# An antibody Fv against a helical face of a DUF1801 protein

A glutamate on a helix of the target, a DUF1801 domain-containing protein from Paenibacillus, met the starting antibody through a salt bridge, a hydrogen bond and aromatic packing at once. Around it lay exposed leucines and other charged side chains.

Target sequence: MHEAVAEYVGNLKPHHKRAVLLLRELVLERLPHAEEGFGHGFPLYRLRREPVVGIAHRKKGLMLYIMRPELVASYSDRLAGQLDGKSCICLKRAGKPLRDDLFPVIEEMLLAL

Starting Fv: VH: QVQLQQSGAELVRAGSSVKMSCKASGYNFTDGAINWVKQRPGQGLEWIGYIRPLLGYTSYNEKFKGKTTLTVDRSSSTAYMQLRSLTSEDAAVYFCARWAIASDDSTYTTEGSWGQGTTLTVSS VL: DIQMTQTTSSLSASLGDRVTISCRASQDIKNWLNWYQQKPDGTVKLLIYYASNLQSGVPSRFSGSGSGTDYSLTISNLEHEDIATYFCQQTFKPPYTFGGGTKLEIK

Here is the predicted structure of the unmutated complex.
């Protein structure tokens, strides 16, 4: 695990930490060629040095960034209104359950990167 | 060394349920999925599903969704599979397994391993 | 579902031979392909992952190749301990399906 990512997850409450680590697991299993890093205050994953995925736990909730807006747009119906902007997928909102029912869709999108 | 130690052989009546276990050692149990596989004589291998211990996230083969329940106990590093409403079609060897995965920068790595299998016999 | 096909169900060869076992996917699985060995006693061992990566502790006489829909396992210098059934599996999309297996026998 990248040093800054380890520090980031180490500062999370246990349930939030497990959710971020699960999402990291899915990302790295589907993008084995990605380089793990840290940028913009969260774990950041690059292919050929270009950012493609970000994982952010925020006050608003758990966010997944897929930095291909045209790909994200093509999945908008299947993301069930969880889009926040062109590249951000909200997987958990405060007071709501984690949307792990969307994980199959996310894995499909990761495989398209 | 990664090891998956499965519970012993089971002889169970048709119509009842059984729960078998898969105890993991030699790695951080919350790293990666535990997969379950069915093998009947002459029918090859069938993927049942997996469970990811971090949050208990499960993925099932649709064929097994009504038959099986996958759970984990993180404190004992043990995965469980429950089979319900047993029939002769459920008589098989059941394996738990980990797939091998390695990221290029080595920030994520899982070692592949299979349990020894649990034989289930179903009596009428 | 992605169908995995091993057209050869049984293969007979001599000690020291080089054998190749084929596996075909019904669609591109982007090298998400594993090879397994099942010994006659029923024990299963991972040989190859991600089409060509040799699992730790597996002899170098085992190798994997292929891409897209067509994959192969090659065993060089066949030994008695290689008597087994060999399965391919795709791990690209659920359900993670297996080939039907190829039983290797030694003359």
């Amino acid at each position: 695990m990248h040093e800054a990512v380890a520090e980031y997850v180490g500062n999370l409450k246990p349930h939030h930490k497990r959710a971020v680590l699960l999402l990291r697991e899915l990302v790295l299993e589907r993008l084995p060629h990605a380089e793990e890093g840290f940028g913009h205050g969260f774990p950041l994953y690059r292919l050929r040095r270009e950012p493609v995925v970000g994982i952010a736990h925020r006050k608003k909730g758990l966010m997944l960034y897929i930095m291909r807006p045209e790909l994200v747009a093509s999945y908008s119906d299947r993301l069930a209104g969880q889009l926040d902007g062109k590249s951000c997928i909200c997987l958990k909102r405060a007071g709501k359950p984690l949307r792990d029912d969307l994980f199959p869709v996310i894995e499909e999108m990761l495989l398209a990167l | 060394q990664v090891q998956l130690q499965q519970s012993g052989a089971e002889l169970v009546r048709a119509g009842s349920s059984v729960k078998m276990s898969c105890k993991a050692s030699g790695y951080n149990f919350t790293d990666g999925a535990i997969n379950w596989v069915k093998q009947r004589p002459g029918q090859g291998l069938e993927w049942i599903g997996y469970i990811r211990p971090l949050l208990g996230y499960t993925s099932y083969n649709e064929k097994f969704k009504g038959k099986t329940t996958l759970t984990v106990d993180r404190s004992s590093s043990t995965a469980y599979m429950q089979l319900r409403s047993l029939t002769s079609e459920d008589a098989a060897v059941y394996f738990c397994a980990r797939w091998a995965i390695a990221s290029d920068d080595s920030t994520y790595t899982t070692e592949g391993s299979w349990g020894q299998g649990t034989t289930l016999t179903v009596s009428s | 579902d992605i169908q995995m096909t091993q057209t050869t169900s049984s293969l007979s060869a001599s000690l020291g031979d080089r054998v190749t076992i084929s596996c075909r996917a019904s669609q591109d699985i982007k090298n998400w392909l594993n090879w397994y060995q099942q010994k006659p006693d029923g024990t299963v061992k991972l040989l190859i992952y991600y089409a060509s990566n040799l699992q730790s502790g597996v002899p170098s006489r085992f190798s994997g190749s292929g891409s897209g829909t067509d994959y192969s396992l090659t065993i060089s210098n066949l030994e008695h301990e290689d008597i087994a059934t060999y399965f391919c599996q795709q791990t690209f999309k659920p359900p993670y399906t297996f080939g039907g297996g190829t039983k290797l026998e030694i003359k």

The structures and binding effects here were model predictions, and experiments might show otherwise. HC and LC mark the antibody's heavy and light chains, each numbered sequentially. The parent sequence means the best design up to that point.

## The CDR-H3 loop and its surroundings

The first candidate, HC T107G with LC F92W, was predicted to bind far worse. HC Thr107 had lain against target Met1 and Glu36, its backbone hydrogen-bonded to Met1 and Arg24. Glycine kept no lasting contact, and the bond from HC Asp105 to the target Glu36 backbone also vanished. LC Trp92 still met target Leu111, so a loosened CDR-H3 seemed the likelier cause.

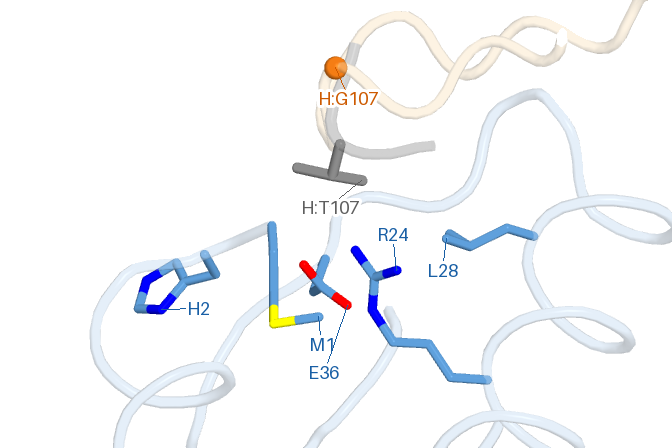
HC T107G near target Met1, Arg24 and Glu36, with the old residue gray, the new one orange and the target blue. Only one of the repeated predictions is pictured each time, with dashes for its possible hydrogen bonds; the text counts only contacts that most of the models share.

HC G32K/T107P with LC Y50F came out far behind in the prediction, with no reliable bound structure. The HC Gly32 backbone had bonded to target Glu25, while LC Tyr50 had only grazed target His33. Proline lacks an amide hydrogen and restricts the backbone, which may have disturbed the pairing with target Met1.

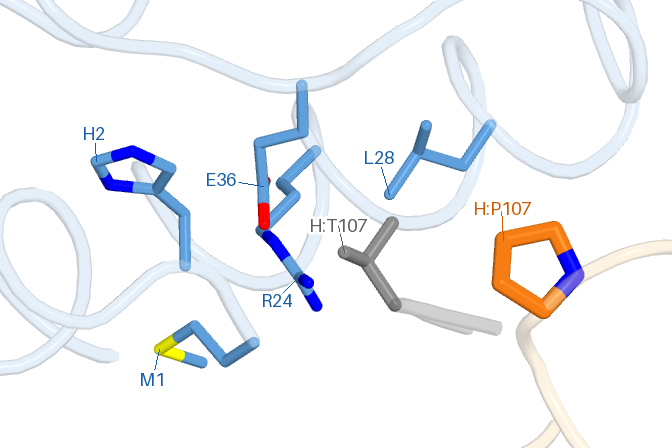
HC T107P overlaid on the parent pose, beside target Met1, Arg24 and Glu36.

Combining HC I101T/Y108G with LC Y96L was predicted to destabilize the complex greatly. HC Ile101 had touched target Glu29, HC Tyr108 had covered target Glu25, Leu28 and Glu29, and LC Tyr96 had hydrogen-bonded to target Arg30. Shrinking them together perhaps removed too much packing surface, although the new contacts could not be established.

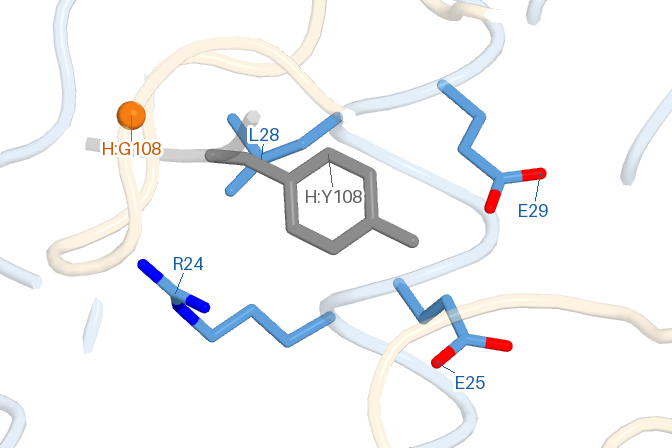
HC Y108G superimposed on the parent pose, with target Glu25, Leu28 and Glu29.

With HC R52N/T107I/Y108R, predicted binding was sharply reduced, and the antibody's placement became uncertain. HC Arg52 had formed salt bridges with target Glu25 and Glu29 while resting on Leu22 and Leu26. Short, neutral asparagine could not reproduce that charge pairing, a plausible part of the loss.

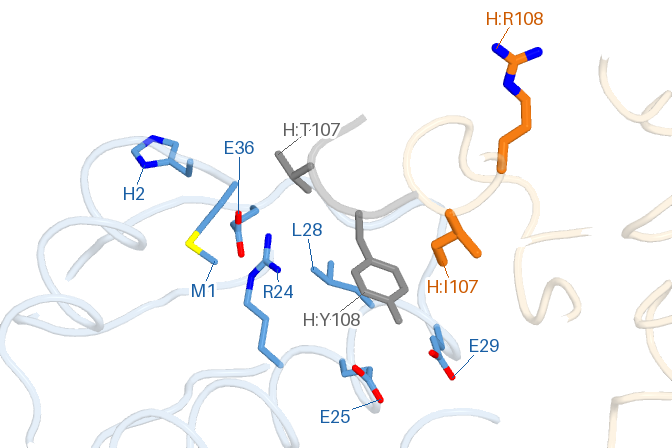
HC T107I/Y108R overlaid on the parent pose, among target Met1, Glu25, Leu28 and Glu36.

HC Y57F/Y108A was predicted to diminish binding severely, and no dependable pose emerged. HC Tyr57 had contacted target Asp100 and Phe103 and lost only its hydroxyl. Alanine at HC 108 gave up both the ring and the group that could hydrogen-bond to target Glu29, making it the stronger suspect.

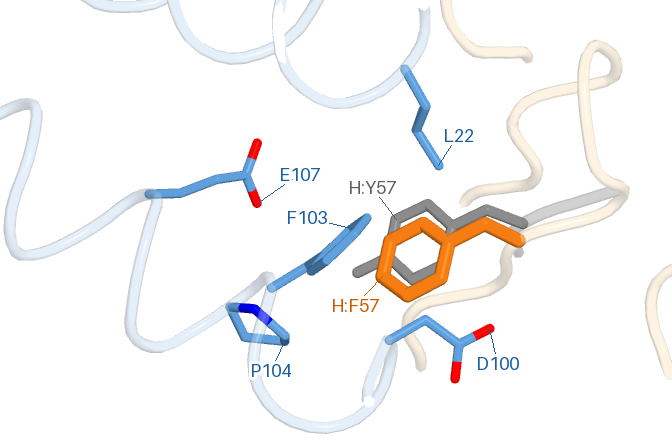
HC Y57F beside target Leu22, Asp100 and Phe103.

The candidate carrying HC G32E/Y108K was predicted to bind much worse and could not be placed reliably. Glutamate at HC 32 may have crowded and repelled target Glu25, the glycine's former partner. The effect of exchanging the HC Tyr108 ring for a flexible cation could not be separated from this.

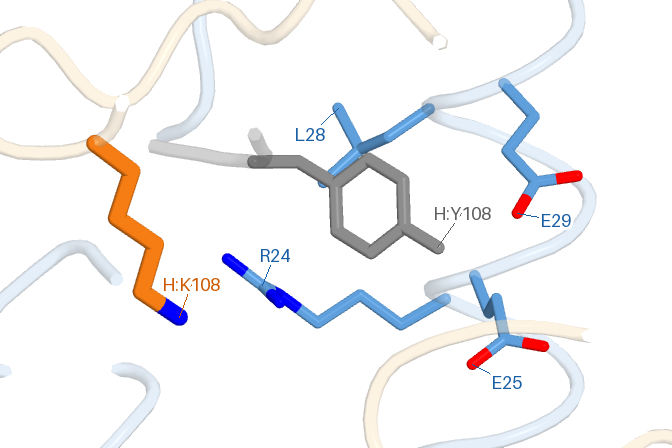
HC Y108K set on the parent pose, near target Glu25, Leu28 and Glu29.

HC T107S with LC Y96F came out far behind in the prediction. These mutations removed only a methyl group from the residue against target Met1 and Glu36, and the hydroxyl that had bonded to target Arg30. With no trustworthy pose, the size of the loss remained unexplained.

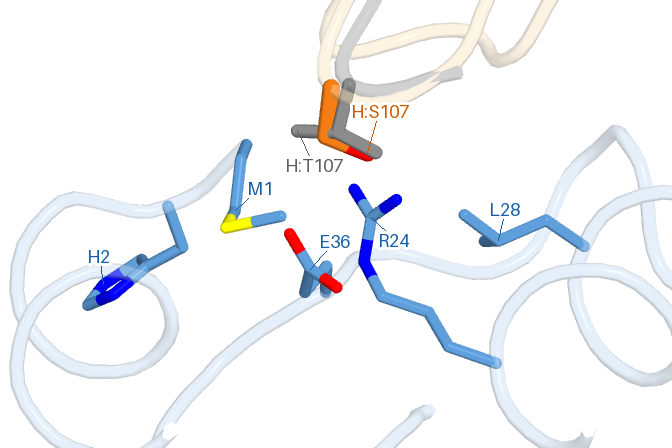
HC T107S with target Met1, Arg24 and Glu36.

## The hydrophobic patches at target Phe103 and Leu111

HC Y57M with LC F92I was predicted to stabilize the complex, and this candidate became the parent sequence. Flexible HC Met57 kept the tyrosine's contacts with target Asp100 and Phe103 and also reached Leu22. LC Ile92 only brushed target Arg30 and Leu111, where phenylalanine had rested on Leu111, and LC Trp32 lost its contact with target Glu29. A better hydrophobic fit may have outweighed these losses, but neither mutation was tested alone.

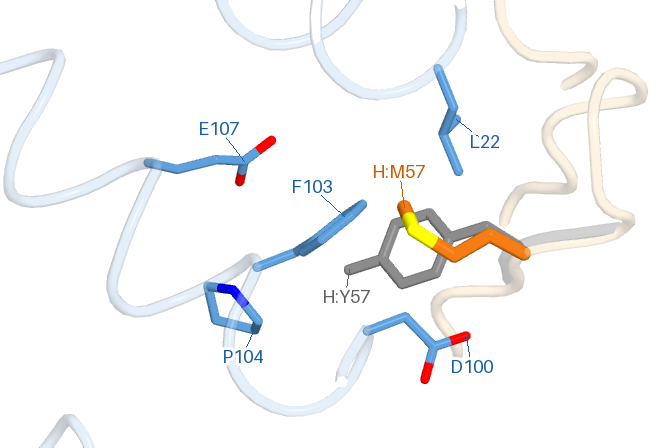
HC Y57M among target Leu22, Asp100 and Phe103.

## The heavy-chain loops along the target helix

Predicted binding fell steeply with HC G32N/A33F/D105W, which gave no convincing pose. HC Gly32 had bonded to target Glu25, HC Ala33 had just reached it, and HC Asp105 had bonded to the target Glu36 backbone. Larger residues probably fitted these polar spots poorly.

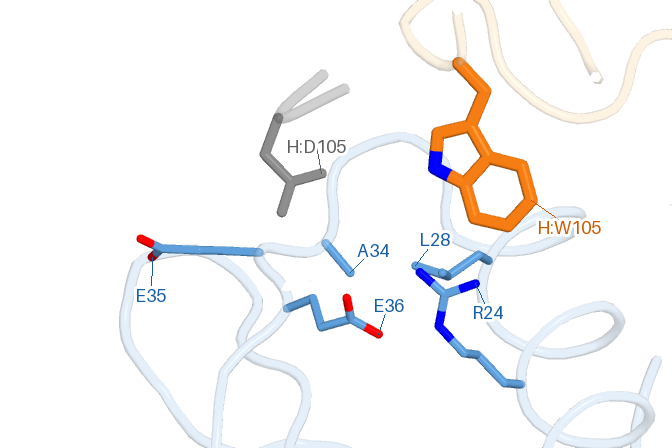
HC D105W overlaid on the parent pose, near target Arg24, Ala34 and Glu36.

HC L54I/I101T left predicted binding essentially unchanged and was not retained. HC Ile54 lay against target Arg18, Leu21 and Leu22 as leucine had, though without the backbone hydrogen bond to Arg18. HC Thr101 preserved the contact with target Glu29. Both positions appeared to tolerate side chains of similar shape.

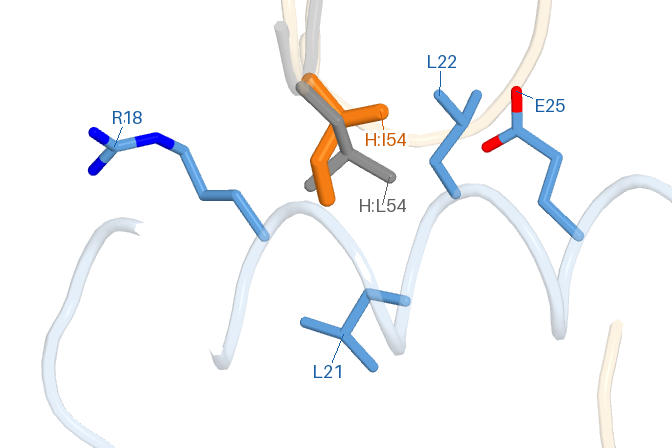
HC L54I against target Arg18, Leu21 and Leu22.

HC A33F/I101Y was predicted to destabilize the complex strongly. The antibody adopted a different pose, with HC Phe33 on target Pro69 and HC Tyr101 on target Met67. The original residues had faced target Glu25 and Glu29, where there was presumably too little room for both rings.

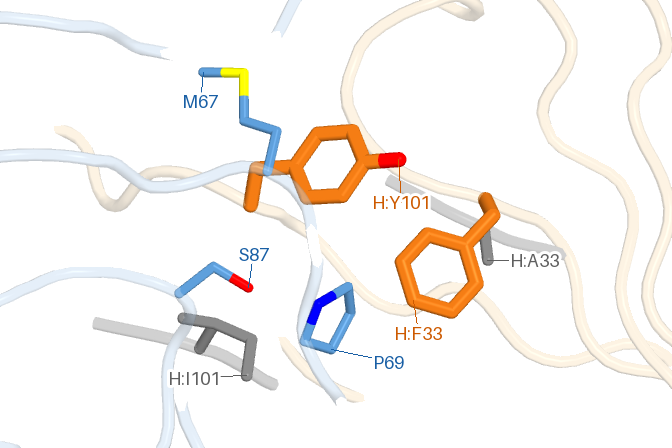
HC A33F/I101Y near target Met67 and Pro69, with the parent antibody superimposed on the candidate's pose.

For HC R52T/T107R, predicted binding was greatly reduced and the bound arrangement was unresolved. Threonine could not replace the salt bridges from HC Arg52 to target Glu25 and Glu29, and arginine may have been too bulky for the site of HC Thr107 beside target Met1.

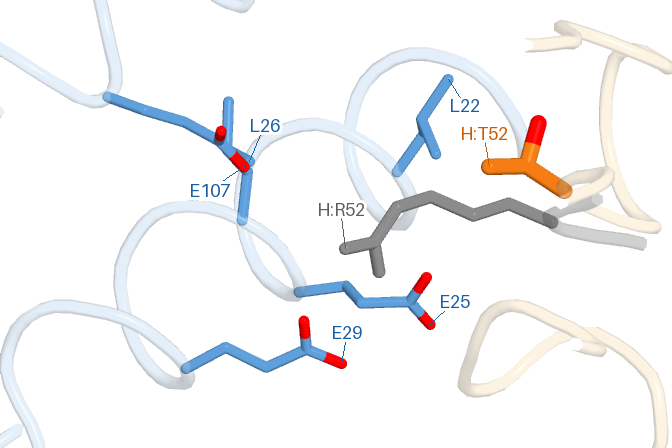
HC R52T placed on the parent pose, with target Leu22, Glu25 and Glu29.

HC L55I/Y108R came out about level in the prediction, so the parent sequence stayed. HC Ile55 kept target Arg18 and Leu22 but lost Ala19. HC Arg108 gave up target Glu25 and Glu29, yet still lay on Leu28 and hydrogen-bonded to the Ala34 backbone. Elsewhere, the LC Ile92 backbone gained a bond to target Arg30, while HC Leu54 lost its bond to target Arg18. These exchanges apparently balanced, showing that tyrosine at HC 108 was replaceable in this setting.

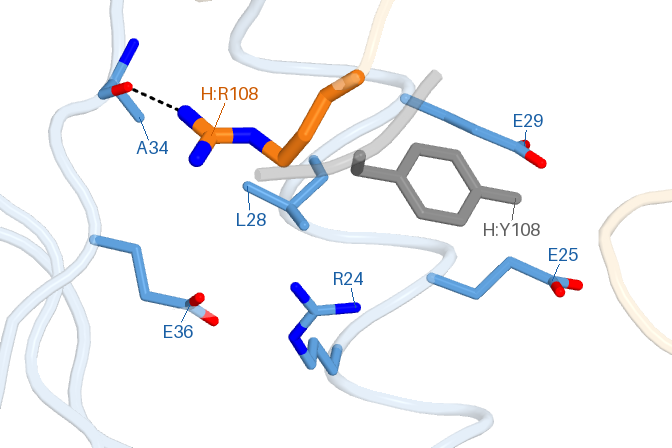
HC Y108R among target Glu25, Leu28, Glu29 and Ala34.

## The target's Pro32 loop and the light-chain edge

HC M57Y/S103Q with LC W32F was predicted to boost binding and became the parent sequence. HC Ser103 had scarcely reached target Pro32. The longer glutamine lay against target Leu28 and Pro32 and hydrogen-bonded to the backbone of Leu31 and Pro32. The restored HC Tyr57 and the smaller LC Phe32 kept their predecessors' partners. LC Lys30 gained a bond to the target Leu111 backbone, while LC Tyr96 lost its bond to target Arg30. Glutamine offered the clearest explanation, though its effect was not isolated.

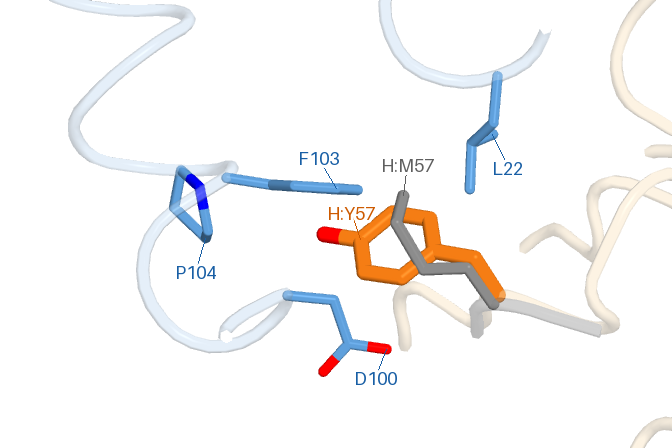
HC M57Y beside target Leu22, Asp100 and Phe103.

HC T107F with LC K30N/F32W was predicted to bind far worse, without a credible pose. Tryptophan at LC 32 had been accommodated earlier. Suspicion therefore fell on the bulky ring replacing HC Thr107 near target Met1, and on LC Asn30, perhaps too short to reach the target Leu111 backbone.

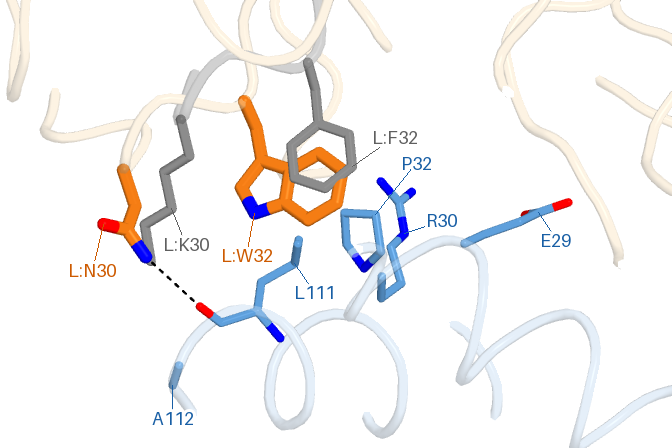
LC K30N/F32W near target Arg30, Pro32 and Leu111.

## The interface as a whole

The best design carried HC S103Q and LC W32F/F92I, with HC 57 back at tyrosine. It was predicted to bind far better than the starting Fv.

Final Fv: VH: QVQLQQSGAELVRAGSSVKMSCKASGYNFTDGAINWVKQRPGQGLEWIGYIRPLLGYTSYNEKFKGKTTLTVDRSSSTAYMQLRSLTSEDAAVYFCARWAIAQDDSTYTTEGSWGQGTTLTVSS VL: DIQMTQTTSSLSASLGDRVTISCRASQDIKNFLNWYQQKPDGTVKLLIYYASNLQSGVPSRFSGSGSGTDYSLTISNLEHEDIATYFCQQTIKPPYTFGGGTKLEIK

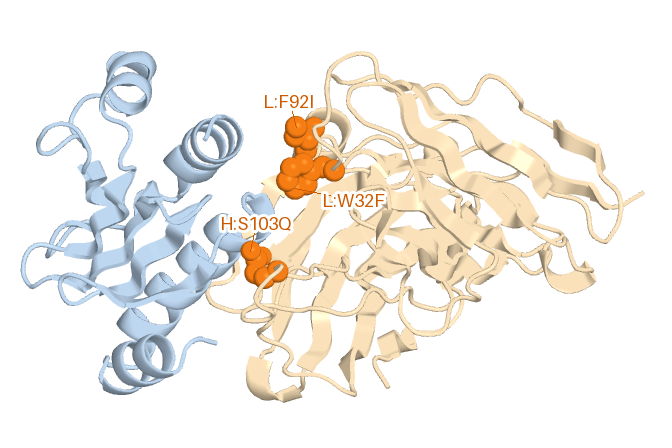
The final complex, with the target pale blue, the antibody pale orange and side chains differing from the start as orange spheres.

The predictions favored arginine at HC 52 to pair with target Glu25 and Glu29, aliphatic residues at HC 54 and 55 over target Leu22, and tyrosine or methionine at HC 57 against target Phe103. In CDR-H3 they favored Gln103, Asp104, Asp105 and Thr107, all bonded to the target backbone, and a residue at HC 108 able to cover target Leu28 while making a hydrogen bond. LC Phe32 and Ile92 suited the edge around target Arg30 and Leu111.

The predictions argued against enlarging HC Gly32 or Ala33, truncating HC Tyr108, or replacing HC Arg52 or Thr107. Each of those changes was tried only alongside other mutations, so its individual cost remained an inference.